Q: How does a binder hold a surface that mixes nonpolar side chains, exposed backbone and a cluster of acidic residues? That is the problem at this site on the PTS N-acetylglucosamine transporter subunit IIBC from Sneathia.

The target sequence is: MKKIIVASHHKLANGFKNTLEYILPNTVEIIDISAYLENVSVDKQIDEVLSNFTKEEQIFVFTDIPGGSVNQAFIRRLNDYNIELISGTNLSILISIATQLGEKNIDKDTIREEIINAASEIVYVNDKLASQSLDEDDE

The starting 65-residue minibinder is: SKEDHVMALADAAGFVIKLIRRKLRKLKRTSDGETRDDIKELIINRLKALKNIIEKMIKILKEPD

The predicted pose of the binder on its target:
């Protein structure tokens, strides 16, 4: 089974893991890293997790805050492992990548496209409903 | 309740179907044979994930109340 890494400040990564394990049964193994929740440094937690991967295999890593300390810790390791590093994570990008994992690597154009599509799933629903009402008036 | 759990899984299945449809539209507009084969493989992986969701929904509904 293919693996992904989700790393966050506090308990967010564990929340993503538990949610994904429930809604996507038998699809992907999620390795969660909760920075600053325990007495173990985030660098040590990251190195322990990454040690289970080869340098060549594609590793999807999802962090919470773009440019935050968790994200920066993975940035420092981009040359050490074949990491595809995504930040500003929502549930949509996790589902989108997890459901495509297989024997072949996912190409960078696909990754870019999935991110654009996942960002569009953040919707101000009030505007959508107002637009729907305007369309009915235009009949 | 069981209905609430199945509904949550149905929501996830619906989202995976949306992702499958998006890739199918990309496949329809792709002419390069090797690229088409890669897209098909990604769709098949999503179909397998969808199958697992459906199997879980069935299992929940079969459990005694």

A: It meets that surface with two helices. All structures and changes in binding here are computed, not measured. Each trial edits the parent, meaning the best binder so far, and is compared with it.

Q: Suppose D38Q goes into helix 2. What happens to binding?

A: Probably little change, so the parent stays. D38 forms a salt bridge with target K104, whereas glutamine only grazes target D107. That bridge seems dispensable.

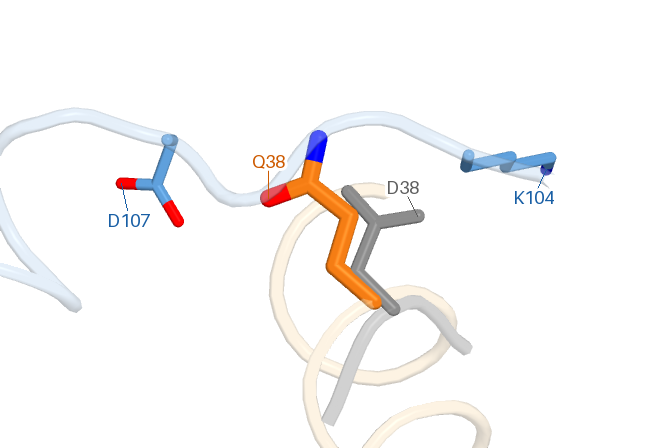
D38Q near target K104 and D107, with the old side chain gray, the new one orange and target residues blue. Only one of the repeated predictions is pictured each time, with dashes for its possible hydrogen bonds; the discussion ignores those that don't recur across predictions.

Q: So if I introduce K56S in helix 2, does binding go down?

A: No, it is predicted to go up, and the edit is kept. Lysine lies against target Y22 and P25 and hydrogen-bonds to the Y22 backbone; serine just brushes P25. Binder H5 now bonds to that backbone, and binder A8 and L9 gain packing on Y22 and P25 respectively, though binder N52 loses P25. The shorter side chain may let helix 1 settle closer.

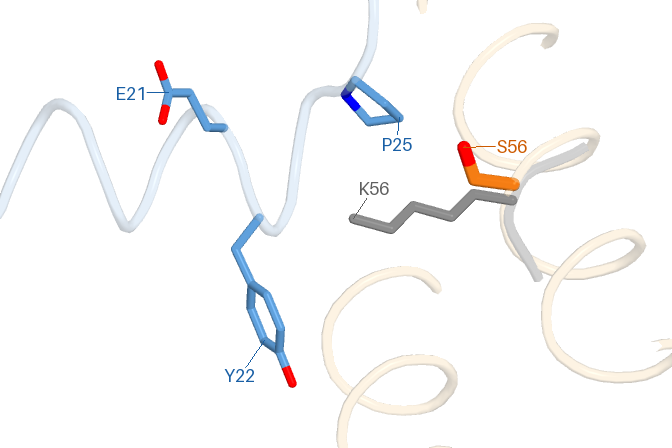
K56S near target E21, Y22 and P25.

Q: Does L47K, also in helix 2, strengthen the binder's hold?

A: Yes, predicted binding strengthens, and K47 joins the parent. Neither side chain makes lasting contact with the target, so the contacts don't explain the gain.

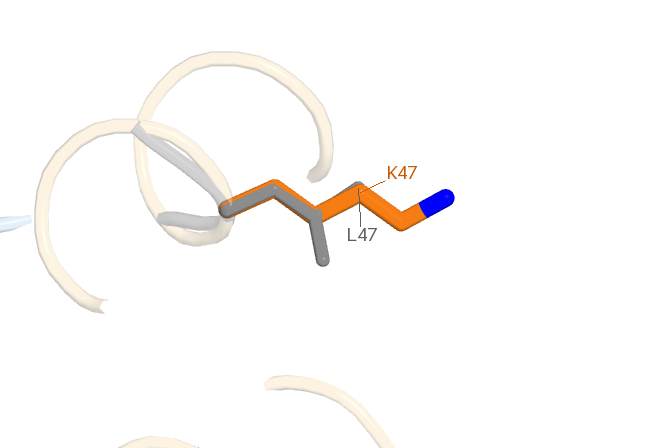
L47K, with no target residue near enough to draw.

Q: Suppose H5M in helix 1 comes with N45Q and R46Y in helix 2. What happens?

A: Binding would probably weaken sharply, so the parent stands. H5 hydrogen-bonds to target Y22, N45 to target Q100, and R46 to target S96 and T99 while pairing with E114. The edited binder cannot be placed reliably, so its contacts are unknown, and no single edit can be blamed.

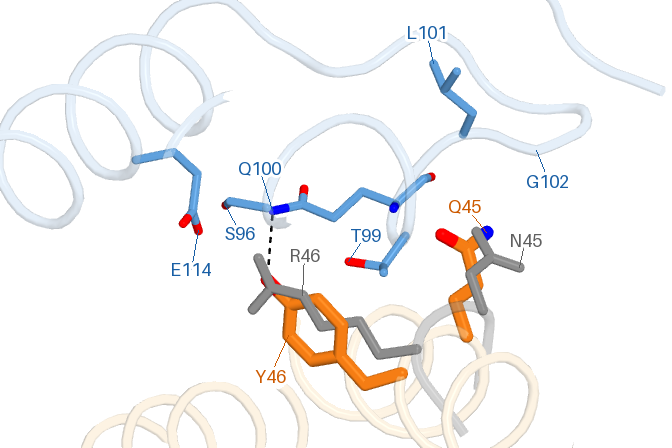
R46Y and N45Q near target S96, T99, Q100 and E114.

Q: If I introduce L9I in helix 1, does binding go down?

A: Yes, it is predicted to drop, and leucine stays. Both isomers rest on target I23 and P25. Elsewhere some contacts form, while binder K23 loses a hydrogen bond to target Q100. Branching nearer the backbone may shift how the helix sits.

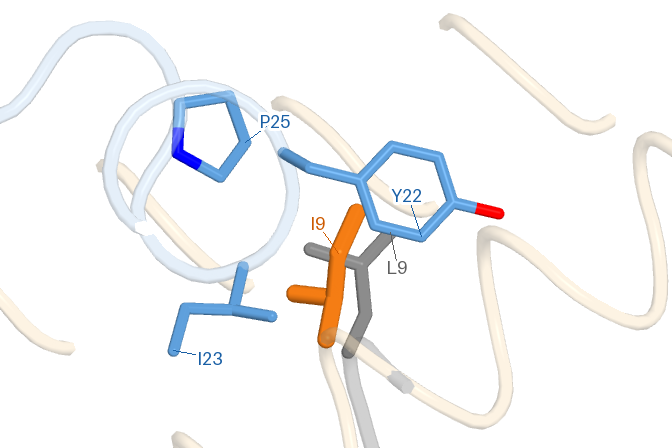
L9I near target Y22, I23 and P25.

Q: Does A49V in helix 2 tighten the hold?

A: No, modelled binding gets much weaker, so alanine remains. Valine keeps alanine's contact with target T99 and adds T27, but binder K23 and N45 lose their grip on target Q100. The extra bulk plausibly pushes the surfaces apart.

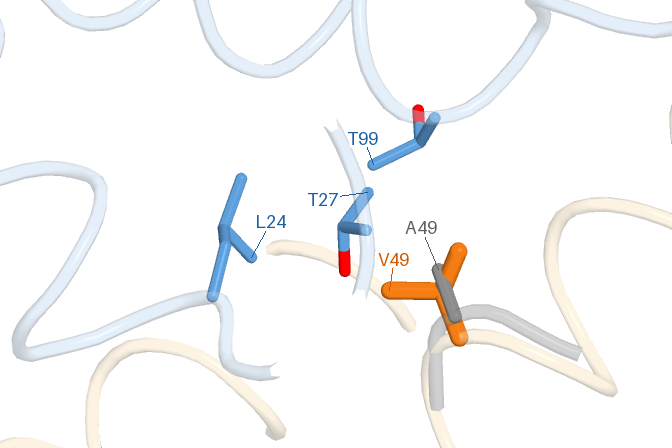
A49V near target L24, T27 and T99.

Q: Suppose K18H in helix 1 accompanies E41D and R46K in helix 2. What then?

A: Binding would likely weaken greatly, and none is kept. H18 trades a salt bridge with target E121 for a hydrogen bond, and D41 trades packing on target K104 for a salt bridge. K46 retains arginine's contacts with target S96, T99 and Q100 but loses E114. The lost pairings with glutamates may matter, though the edits aren't separated.

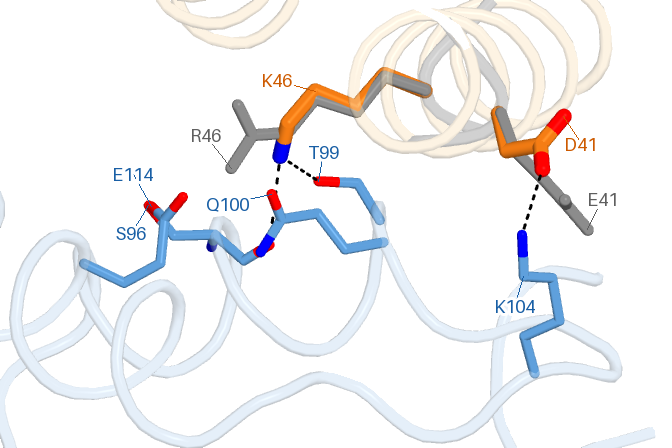
R46K and E41D near target S96, T99, Q100, K104 and E114.

Q: So with I53N in helix 2, does binding go down?

A: Yes, the predicted drop is large, and isoleucine stays. Its packing against target L24 gives way to a hydrogen bond with the target's I23 backbone, and binder S56 loses target P25. A polar bond apparently cannot repay the lost nonpolar contact.

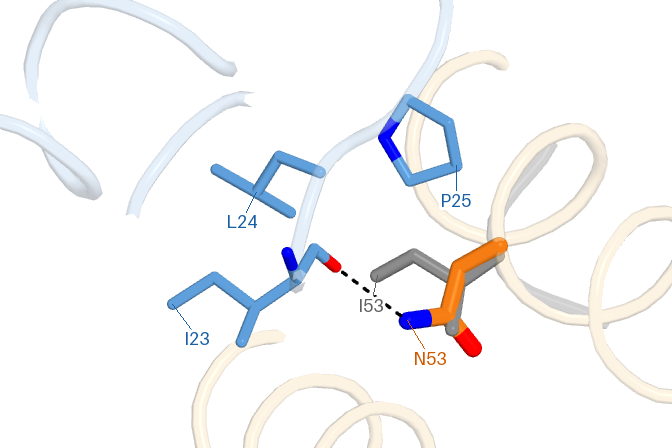
I53N near target I23, L24 and P25.

Q: Does H5N, early in helix 1, strengthen binding?

A: No, it is expected to get far weaker, so histidine remains. Asparagine still touches and hydrogen-bonds to target Y22, but the bonds involving backbone disappear, and binder I53 leaves target L24. Histidine's geometry may position this end of the binder.

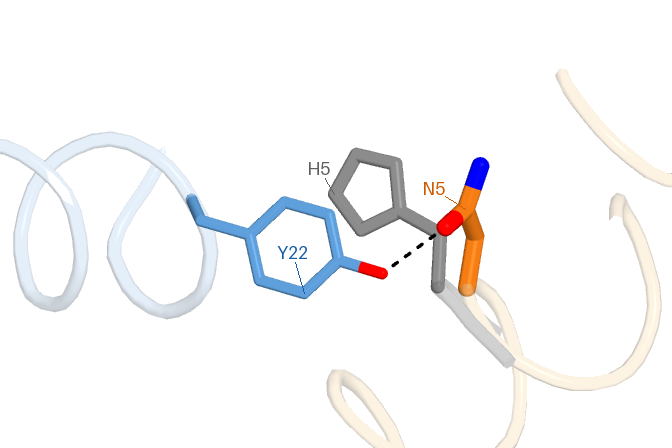
H5N near target Y22.

Q: Suppose the neighbouring position takes D4W. What happens?

A: Probably very little, and the parent is unchanged. Aspartate and tryptophan both merely skim target Y22, so the large ring seems to find nothing to cover.

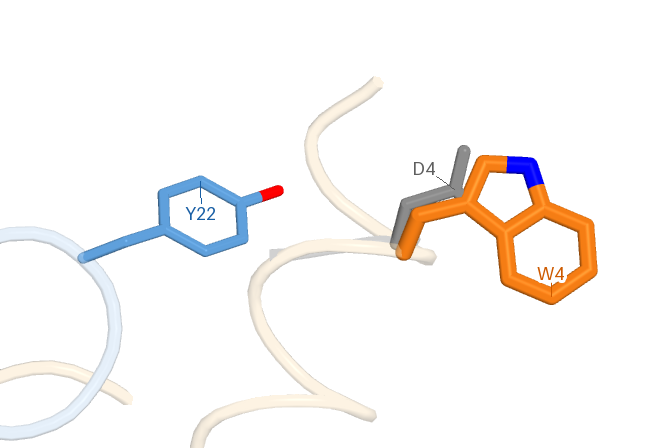
D4W near target Y22.

Q: If I introduce L19F in helix 1, does binding fall?

A: Yes, it falls in the prediction, so leucine is retained. Phenylalanine adds target I95 to leucine's contact with S96, and polar contacts form nearby, but binder I53 loses target L24. The ring may tilt the binder away from that patch.

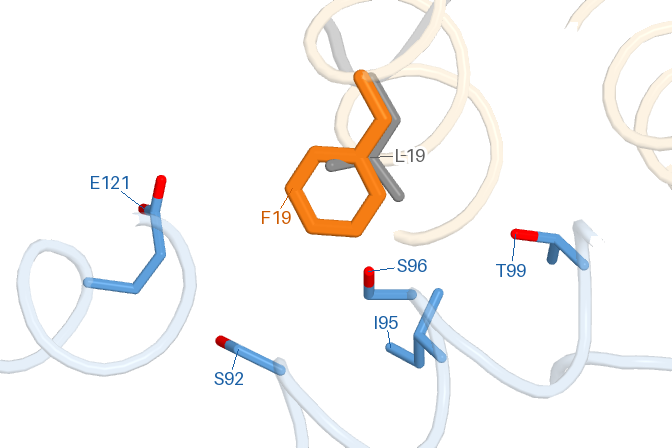
L19F near target S92, I95, S96 and T99.

Q: Does D4E strengthen the hold?

A: No, predicted binding stays roughly level, and the edit isn't kept. Glutamate reaches target Y22 no better than aspartate, and a new salt bridge from binder K23 to target E113 brings no evident benefit.

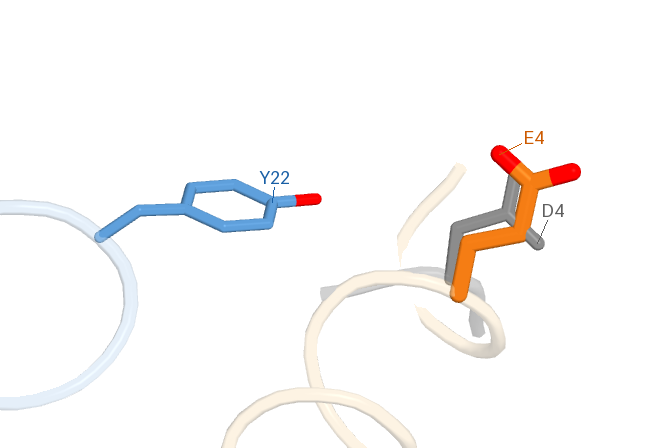
D4E near target Y22.

Q: Suppose K26L goes into helix 1. What would binding do?

A: It would probably hardly move, so the parent stands. Lysine lies along target E113 and pairs with its charge, while leucine has no stable partner. This bridge also looks optional.

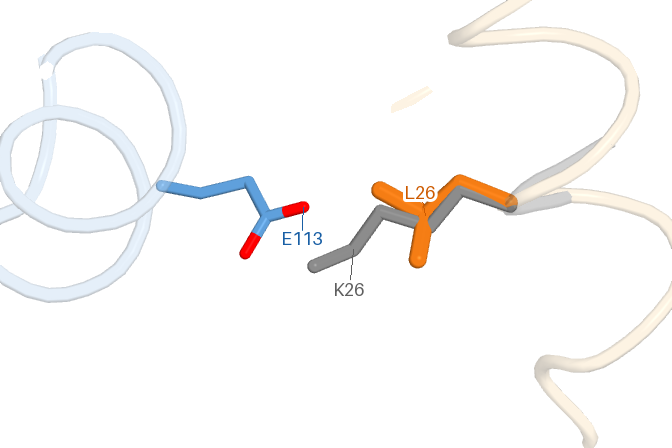
K26L near target E113.

Q: So if I introduce F15H in helix 1, does binding go down?

A: No, it is predicted to hold steady, and the parent keeps phenylalanine. That ring touches target S92, I95 and E121; histidine keeps only I95, and binder L19 loses target S96. The contacts don't show why this costs so little.

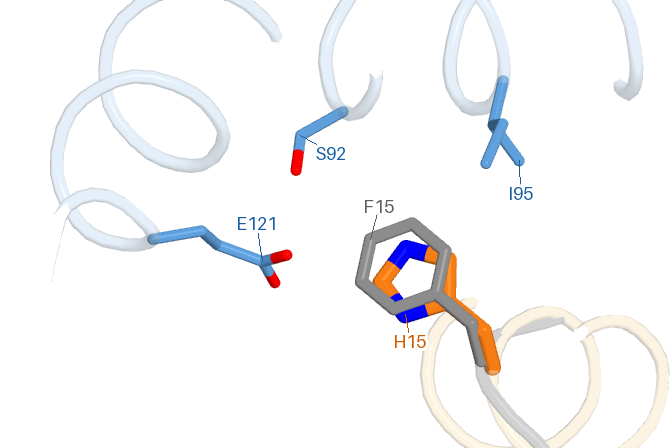
F15H near target S92, I95 and E121.

Q: Do F15Y, the loop edit S31K and D38R together strengthen binding?

A: Yes, computed binding strengthens, and all are carried forward. Tyrosine keeps the packing on target I95 and E121 and adds hydrogen bonds to S92 and E121, as its hydroxyl allows. R38 pairs with target D107 where aspartate paired with K104. Position 31 has no persistent contact either way. Binder K23 gains target E113 and binder L42 gains target T110, while binder L19 loses target S96. The credit cannot be divided among the edits.

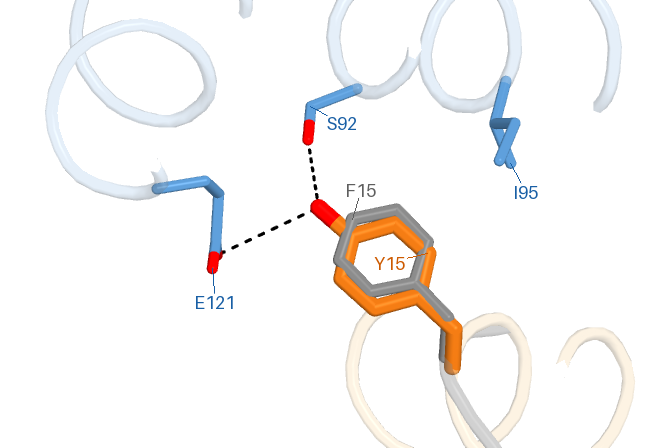
F15Y near target S92, I95 and E121.

Q: Suppose K26L, R46Y and S56T go in together. What happens?

A: Binding would likely be much weaker, and the parent stays. L26 scarcely reaches target E113, and T56 rests on target P25 as serine does. Y46 hydrogen-bonds to target Q100 but gives up the E114 salt bridge and arginine's side-chain bonds to S96 and T99. Binder Y15 and K23 lose polar contacts too. Since K26L alone seemed harmless earlier, R46Y is the likeliest cause, though it isn't isolated.

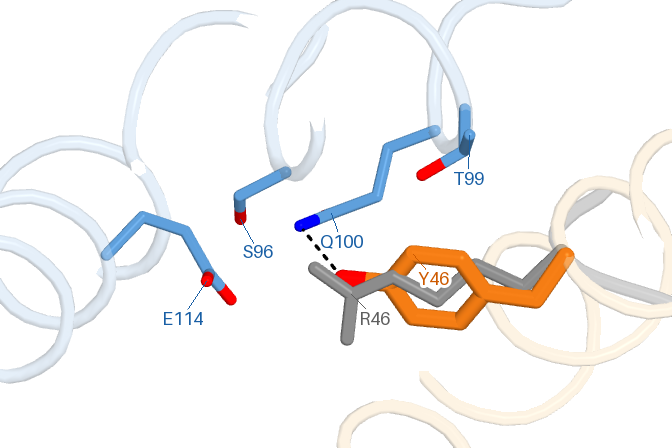
R46Y near target S96, T99, Q100 and E114.

Q: Which design comes out best overall?

A: The one carrying K56S, L47K, F15Y, S31K and D38R, which is predicted to bind far better than the start, with a confidently modelled interface.

Its sequence is: SKEDHVMALADAAGYVIKLIRRKLRKLKRTKDGETRDRIKELIINRKKALKNIIESMIKILKEPD

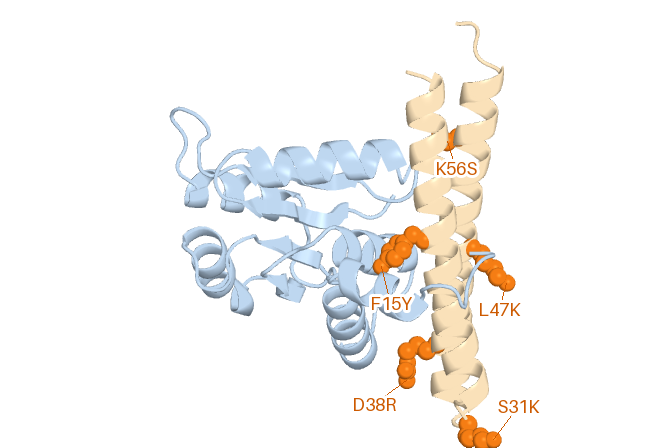
The final complex, with the target pale blue, the binder pale orange and side chains that differ from the start as orange spheres.

Q: What does this target want from a binder?

A: Around target Y22 to P25, the predictions favor histidine at binder position 5 for backbone hydrogen bonding, leucine at 9 and isoleucine at 53 for nonpolar packing, and a small serine at 56. Near target S96 and T99, they favor L19 and A49 over bulkier replacements. Binder R46 appears central, linking that region to target E114, though it only ever changes alongside other edits. Binder K18, R22 and K23 meet the target's glutamates with positive charge. Binder Y15, K31 and R38 are favored as a group, and K47 for unexplained reasons, while positions 4 and 26 tolerate the edits tried. The predictions argue against added bulk at 19 or 49, isoleucine at 9, asparagine at 5 or 53, and probably giving up arginine at 46.